Designing a minibinder against a Brevundimonas tautomerase-like protein

A proline marks this site, its rigid ring sitting where the target's first strand turns into a short helix bearing two glutamates. The target is a tautomerase cis-CaaD-like domain-containing protein from Brevundimonas, and the design is a 67-residue minibinder. Every structure and outcome here is a computed prediction, untested by experiment.

Target sequence: MHSITLYLPGEVIEPRVPAGILATYVGALKERATIEFSAHSHAGVSGVIVVMIKPGQESRSWLVTGTPVQTEIRDSIEQAFEAVVAPNVSGGPVVFGLVFSAWGGGEPPPGMPMPIPESWNVLSGPEGRLMDDAFFNEVGMLPG

Starting binder: SYTPAELAAHLERAFEVEREVRRAVNPGGDYAVSIELDDDGTVYVAILDKRTGRPVRSFTVHIPLPQ

Structure prediction before any mutation:
């Protein structure tokens, strides 16, 4: 894990979860990622694991990579992230991405835009769509 | 890599950077702002087209770790 990208403004995230609580959760995710990547053999990749936390300690994760990863490996990593107990959040979702490289993959370019999981595209029209609370609430209803 | 306390401090400072960037760029919300915080305290800031998520401008700020 190299960095964290915020998918919602910090002024939106800050009142929903204390920074210390969020940081503890991110630390647990980084440790779980180390375990899961070590459990598989794959060609080098880099990308972002997008995480959404909803009120009720629900979480969803999406592995977004520059080159495709086998479905079985992607599902295993996403399920492992979702098994990490999420903190309580209030007032709405908290969404962020963890930038990573695995299996000898190159370092991701700094300052990358927020990568969009492919499954989210059904919610956007041809002109795109603002990623706000309404958008992420609809993301949370997408099939898993 | 950060301890949880170091990461929390970096998140708080990254939130402050984002507020300053929003104030400077356009408080009317014509653009989105993305913050990427590296392990070494470097913050990458991207000003994004809010429809597409594509960067229209980016720059780097270095935020020292607290002692």
């Amino acid at each position: 894990m190299h960095s964290i990208t915020l998918y919602l403004p910090g002024e939106v995230i800050e009142p929903r979860v204390p920074a210390g609580i969020l940081a503890t959760y991110v630390g647990a995710l980084k440790e779980r990622a180390t375990i899961e990547f070590s459990a598989h053999s794959h060609a080098g990749v880099s990308g972002v694991i997008v995480v959404m936390i909803k009120p009720g300690q629900e979480s969803r994760s999406w592995l977004v990579t520059g080159t495709p990863v086998q479905t079985e490996i992607r599902d295993s990593i996403e399920q492992a992230f979702e098994a990490v107990v999420a903190p309580n959040v209030s007032g709405g979702p908290v969404v962020f991405g963890l930038v990573f490289s695995a299996w000898g993959g190159g370092e991701p370019p700094p300052g990358m835009p927020m990568p969009i999981p492919e499954s989210w595209n059904v919610l956007s029209g041809p002109e795109g769509r603002l990623m706000d609370d309404a958008f992420f609430n609809e993301v949370g209803m997408l099939p898993g | 890599s950060y301890t949880p306390a170091e990461l929390a401090a970096h998140l708080e400072r990254a939130f402050e950077v984002e507020r300053e960037v929003r104030r400077a760029v356009n408080p009317g919300g014509d653009y989105a702002v993305s913050i990427e915080l590296d392990d070494d305290g470097t913050v990458y800031v991207a000003i994004l087209d809010k429809r597409t998520g594509r960067p229209v401008r980016s720059f780097t700020v270095h935020i020292p770790l607290p002692q």

At the start, the binder's first helix lays L7, L11 and F15 across a largely nonpolar target surface that includes I4, L6, L22, A23 and V26. Its strands reach target S3, P110 and M114. Each variant carries one or two swaps in the binder and is compared with the reference, the best design so far.

What do R22I and L37N together mean for binding? Reduced binding is predicted. In the reference, helix residue R22 rests on target P9, while strand residue L37 only brushes target H2, S3 and I4. The variant cannot be placed on the target with confidence, so there are no new contacts to read, and neither swap can be singled out.

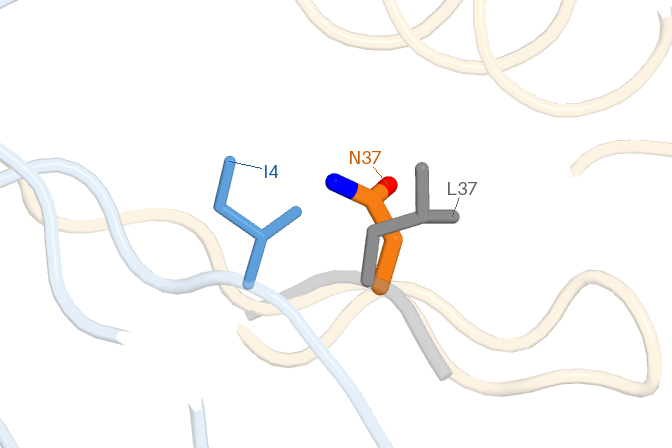
L37N beside target I4, with the old side chain gray, the new one orange and target residues blue, as in all the close-ups. Throughout, dashed lines are the polar contacts of just the one model drawn; the description keeps to bonds found in a majority of the models.

Is D38Q a help, a hindrance, or neither? Neither, really, in the prediction. D38, on the binder's first strand, grazes target H2 and S3. The longer, uncharged glutamine also reaches target P110, but just as lightly. Elsewhere, binder L7 picks up target I4 and binder E36 hydrogen-bonds to the backbone of target M112, without evident benefit.

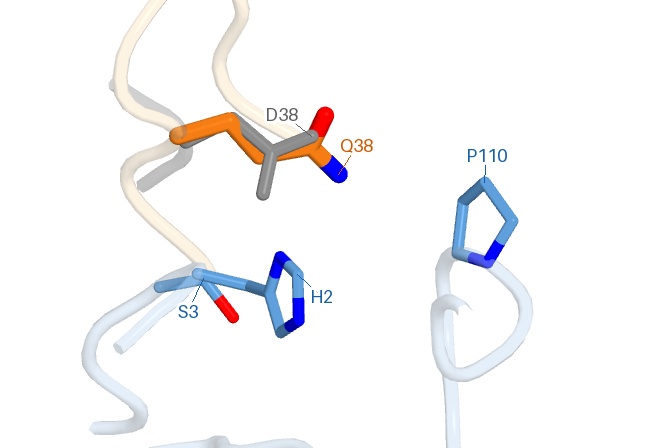
D38Q with target H2, S3 and P110.

Is the D38N variant a poorer binder than the reference? No, it is modelled as an equivalent one. Asparagine keeps aspartate's size, drops its charge and makes no lasting contact with the target. Both amides are tolerated, which suggests that the charge here matters little.

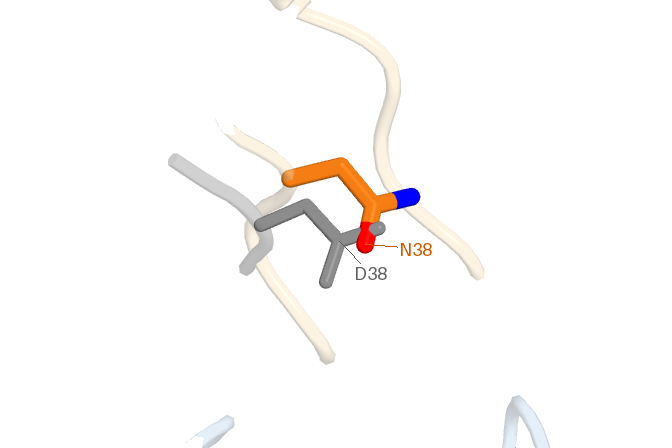
D38N, with the old binder laid onto the new pose and no target residue near enough to draw.

How would you sum up L11G with R19I? Greatly reduced binding, as computed. On the binder's helix, L11 nestles against target I4, L22 and A23, and R19 forms a salt bridge with target E14. Glycine removes a nonpolar side chain and tends to loosen helices, while isoleucine cannot pair with an acid. Either could explain why no dependable complex emerges.

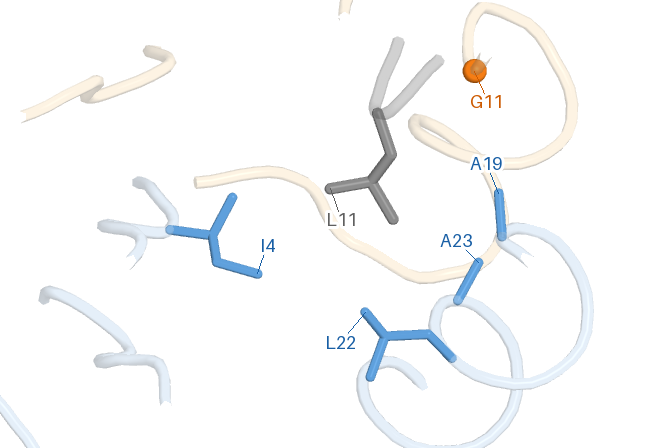
L11G, with the variant laid onto the earlier design's pose, beside target I4, A19, L22 and A23.

What is your verdict on E12F with L48F? A predicted hindrance. Helix residue E12 lies against target A19, and L48, on the binder's second strand, against target M114. With phenylalanine at both, the binder's placement becomes uncertain. The rings may be too bulky, but no contacts are available to confirm it.

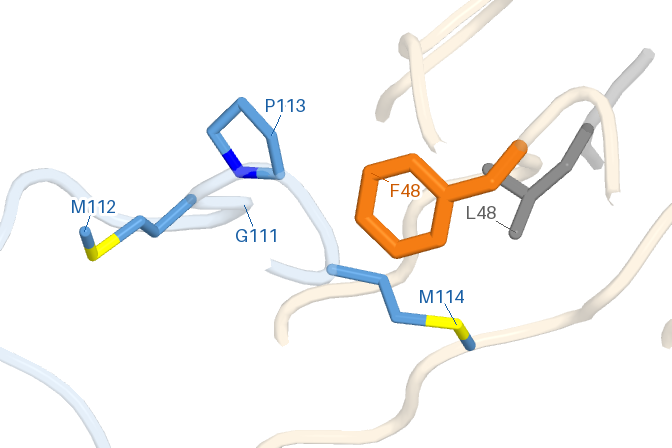
L48F with target G111, M112, P113 and M114.

Do R19H and I35A make a poorer binder? Yes, a poorer one is expected, with no trustworthy bound arrangement. Histidine is shorter than arginine and mostly neutral, so it probably cannot keep the salt bridge to target E14. Alanine trims a strand residue that lightly touches target I4, T5 and L6. The starting design is still the reference.

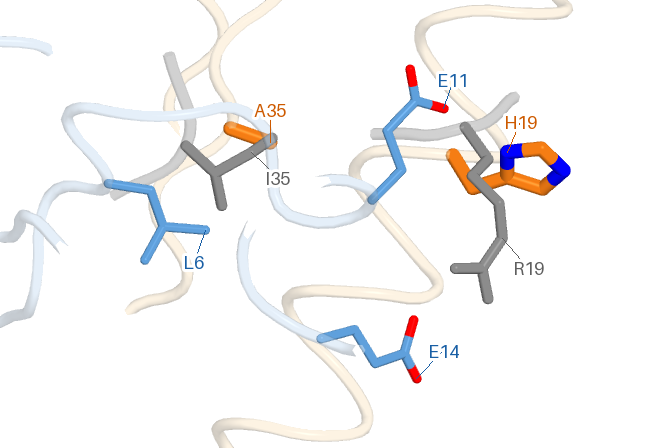
I35A and R19H with target L6, E11 and E14.

What is the binding consequence of S34F? Greatly enhanced binding is predicted, and this variant becomes the reference. The serine, on the binder's first strand, hardly reaches target T5. Phenylalanine instead lies against target Y7, L8, P9, M114 and L130, apparently filling a nonpolar hollow that a small hydroxyl group leaves empty. The binder also shifts: its I35 settles on target L6, and its E18 meets target G10 and hydrogen-bonds to the backbone of target E11, while its R22 leaves target P9.

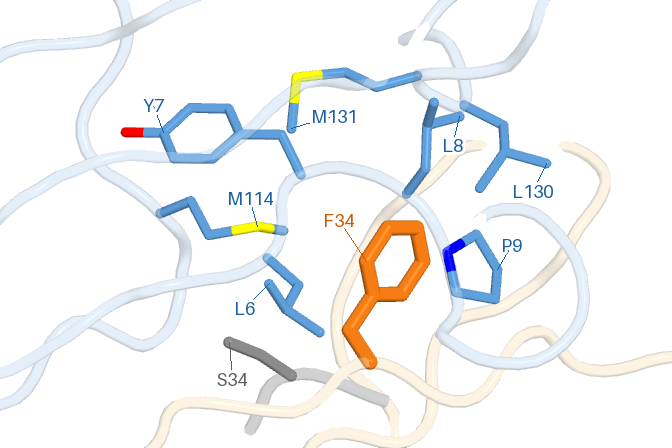
S34F among target L6, Y7, L8, P9, M114, L130 and M131.

Does A32V help, hinder, or do neither? Neither, by the prediction. A32, on the same binder strand, already touches target L130, and the branched valine adds target P9. An extra nonpolar contact does not necessarily improve a design, and the reference keeps alanine.

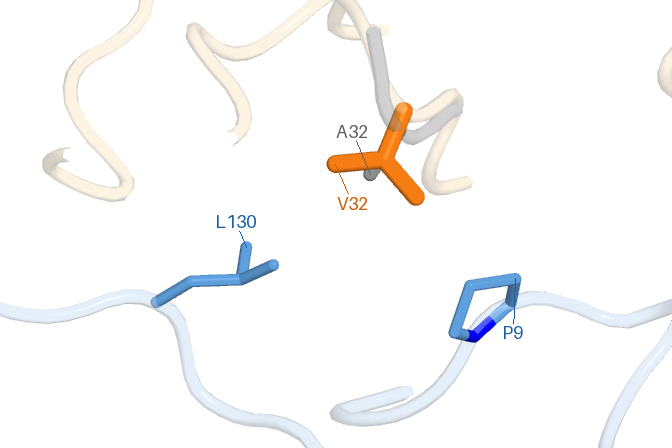
A32V with target P9 and L130.

Is the variant with L11W and E12W a poorer binder? Yes, it is computed to be far poorer. In the shifted reference, binder L11 only skims target A19 and L22, and binder E12 rests on A19. Two neighbouring tryptophans leave the complex unresolved, perhaps because this helix face has too little room for such large rings.

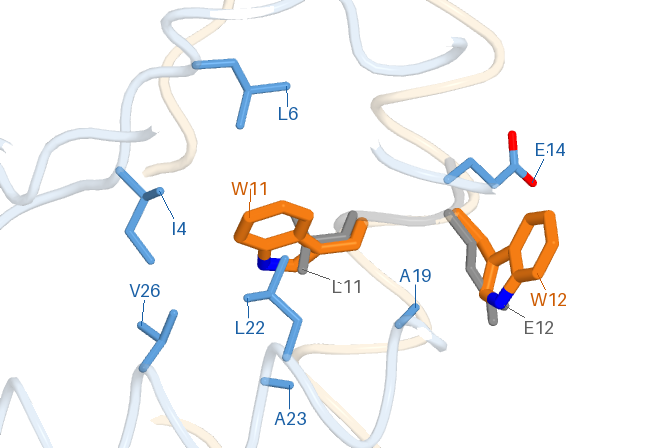
L11W and E12W with target I4, L6, E14, A19, L22, A23 and V26.

What follows for binding from R22D with F34S? Reduced binding, as modelled. Binder R22 now forms a salt bridge with target E11, whereas aspartate, short and of the same charge as E11, holds no contact. Serine gives up the ring's packing and merely grazes target L6 and M114. Binder E18 and E36 also lose hydrogen bonds to the target backbone. This fits the earlier gain from F34, though the aspartate may contribute to the loss.

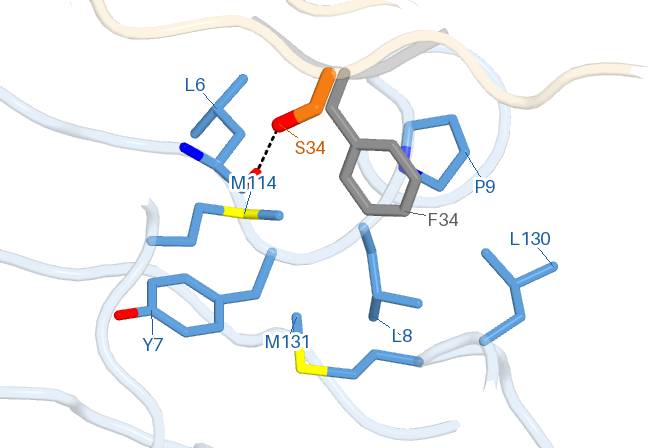
F34S among target L6, Y7, L8, P9, M114, L130 and M131.

Would you call F15Y with A32V a help, a hindrance, or neither? A predicted help, and both swaps enter the reference. On the helix, tyrosine keeps phenylalanine's contacts with target G10 and E14 but lets go of L6. Valine stays on target L130. Binder L11 gains target A19, and binder K50 leaves L130. Since A32V alone makes little difference, the tyrosine seems responsible, by itself or in concert with valine. Its hydroxyl may suit this partly polar surface, though no new hydrogen bond appears.

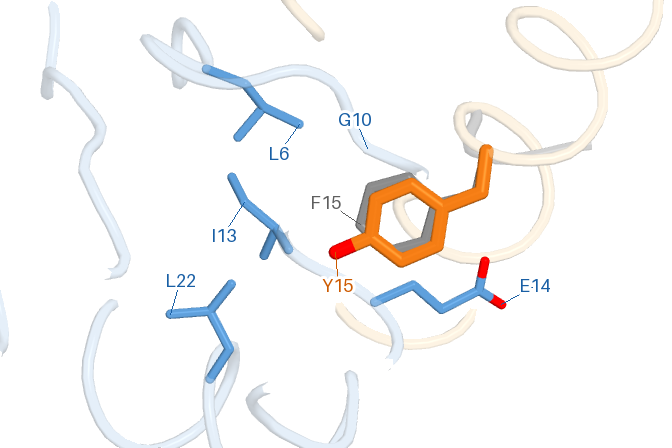
F15Y with target L6, G10, I13, E14 and L22.

Do A8Y and E36F give a poorer binder than the reference? Yes, a far poorer one in the prediction, with no reliable placement. On the binder's first strand, E36 hydrogen-bonds to target S3, T5 and the backbone of G111, and phenylalanine's side chain can make none of those bonds. Tyrosine, meanwhile, adds bulk where the small helix residue A8 meets target A19. Either change could be costly.

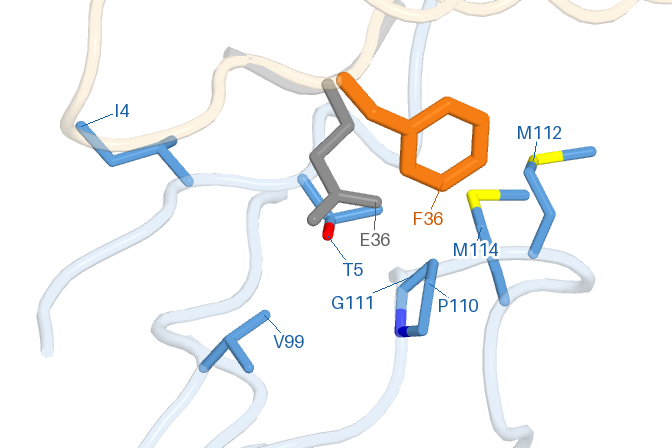
E36F with target I4, T5, V99, P110, G111, M112 and M114.

How does binding respond to L37H with R54N? It is predicted to fall sharply. Histidine preserves the backbone hydrogen bond between binder position 37 and target I4, but its packing moves from I4 to target L6. On the binder's third strand, asparagine loses arginine's hydrogen bonds to the backbone of target P126 and E127. Binder E18 also loses its bond to the backbone of target E11, so the damage may be spread across the interface.

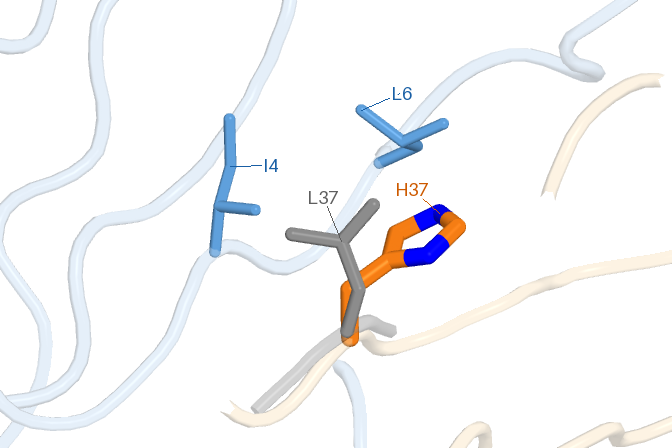
L37H with target I4 and L6.

And your verdict on Y44H? Neither help nor hindrance, as computed. Y44, on the binder's second strand, makes only glancing contact with target P110 and M112, and histidine keeps the touch on M112. Binder L11 slips off target A19 at no apparent cost. Position 44 seems peripheral in this arrangement, and tyrosine stays.

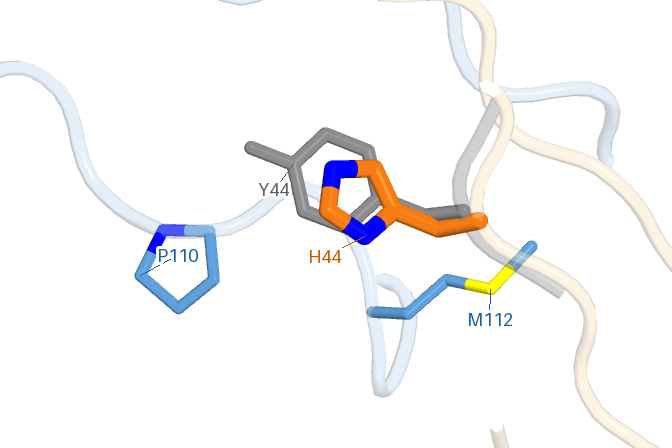
Y44H with target P110 and M112.

Is the variant with Y15R and V32E a poorer binder? Yes, it is expected to be much poorer. Arginine still lies on target G10 and E14 and even forms a salt bridge with E14, but binder R19 loses its own, so one bridge merely replaces another. Glutamate at binder position 32 trades target L130 for P9, bringing a charge against a nonpolar ring. Losing the aromatic side chain and misplacing a charge are both plausible causes.

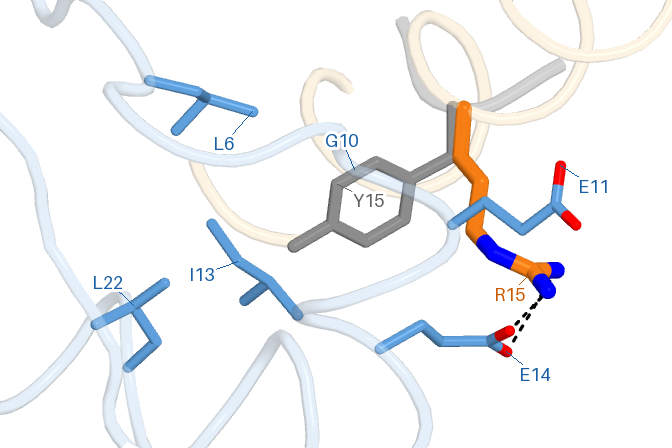
Y15R with target L6, G10, E11, I13, E14 and L22.

What do L37F and P55I do to binding? They enhance it in the prediction, and both pass into the reference. Phenylalanine retains leucine's backbone hydrogen bond and packing with target I4. Isoleucine, on the binder's third strand, sits on target P113 as proline does, and binder A8 leaves target A19. The contacts do not explain the gain. A fuller nonpolar fit is possible, and isoleucine generally suits a strand better than proline.

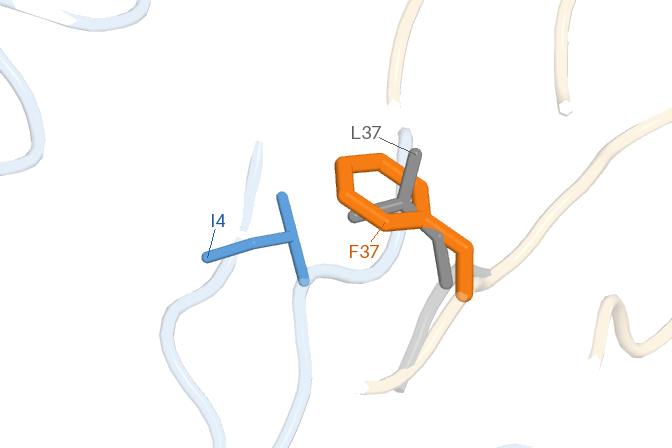
L37F with target I4.

Are D40E and G53N a help, a hindrance, or neither? A help, as modelled, and the reference takes both. Neither acid at binder loop position 40 holds on to the target. On the third strand, glycine only brushes target R129 and L130, whereas asparagine lies against R129. That contact may matter, but the swaps are not tried separately. The gain comes despite binder F34 leaving target L130, binder A46 leaving target M112, and binder T52 losing a backbone hydrogen bond to R129.

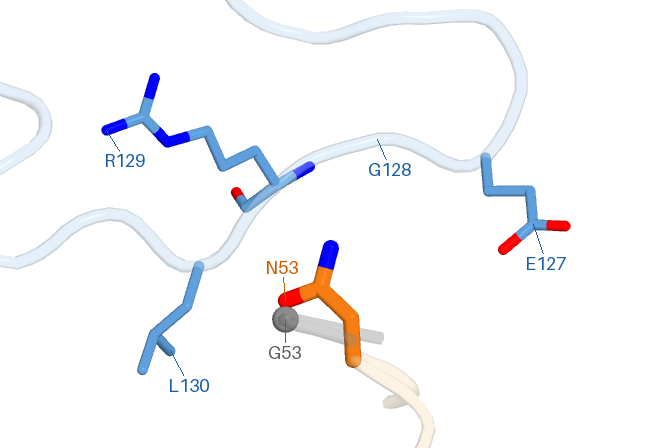
G53N with target E127, G128, R129 and L130.

Does R22N make a poorer binder than the reference? No, an equivalent one is predicted, and the reference stands. The shorter, neutral asparagine gives up the helix's salt bridge with target E11 and scarcely touches that residue. The bridge therefore seems to add little, perhaps because water competes for both charges.

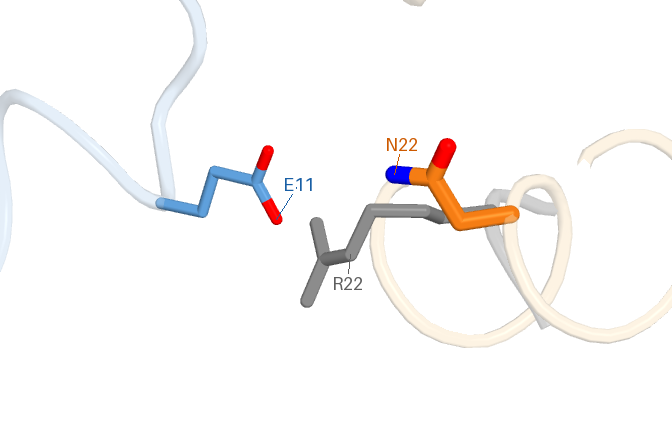
R22N with target E11.

The best design carries F15Y, A32V, S34F, L37F, D40E, G53N and P55I. It is predicted to bind far better than the start, with a confidently modelled interface.

Final binder: SYTPAELAAHLERAYEVEREVRRAVNPGGDYVVFIEFDDEGTVYVAILDKRTNRIVRSFTVHIPLPQ

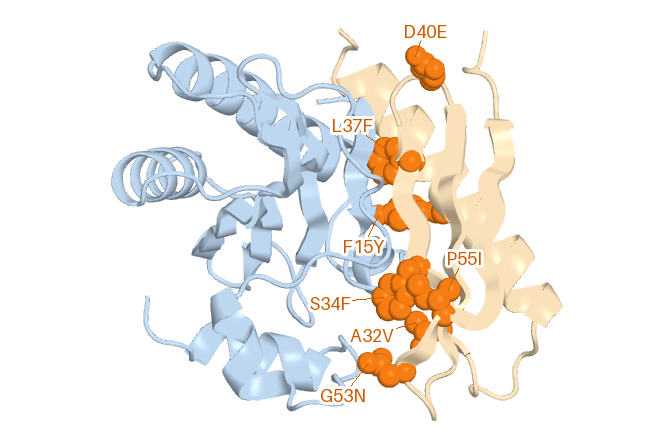
The whole final complex, with the target pale blue, the binder pale orange and side chains that differ from the start as orange spheres.

So what does this target want from a binder? Most clearly, the predictions favor a large nonpolar ring at binder position 34, against target Y7, L8, P9 and M114. They favor a strand whose I35 and F37 pair with the backbone of target L6 and I4 and pack against those residues, with a polar E36 between them bonding to target S3, T5 and G111. On the binder's helix, the favored design has leucines at 7 and 11 against the target's nonpolar helix face, tyrosine at 15 over target G10 and E14, and arginine at 19 paired with E14. Binder N53 and I55 cover target R129 and P113. Apart from F34, these preferences rest on contacts and paired swaps, so they are less certain.

Binder positions 22, 38 and 44 tolerate the single polar swaps tried. The predictions disfavor variants that put glycine or tryptophan at 11, bulky rings at 8, 12 or 36, polar side chains at 37, or charges at 15 and 32, as well as those that give up F34 or the arginines at 19 and 54.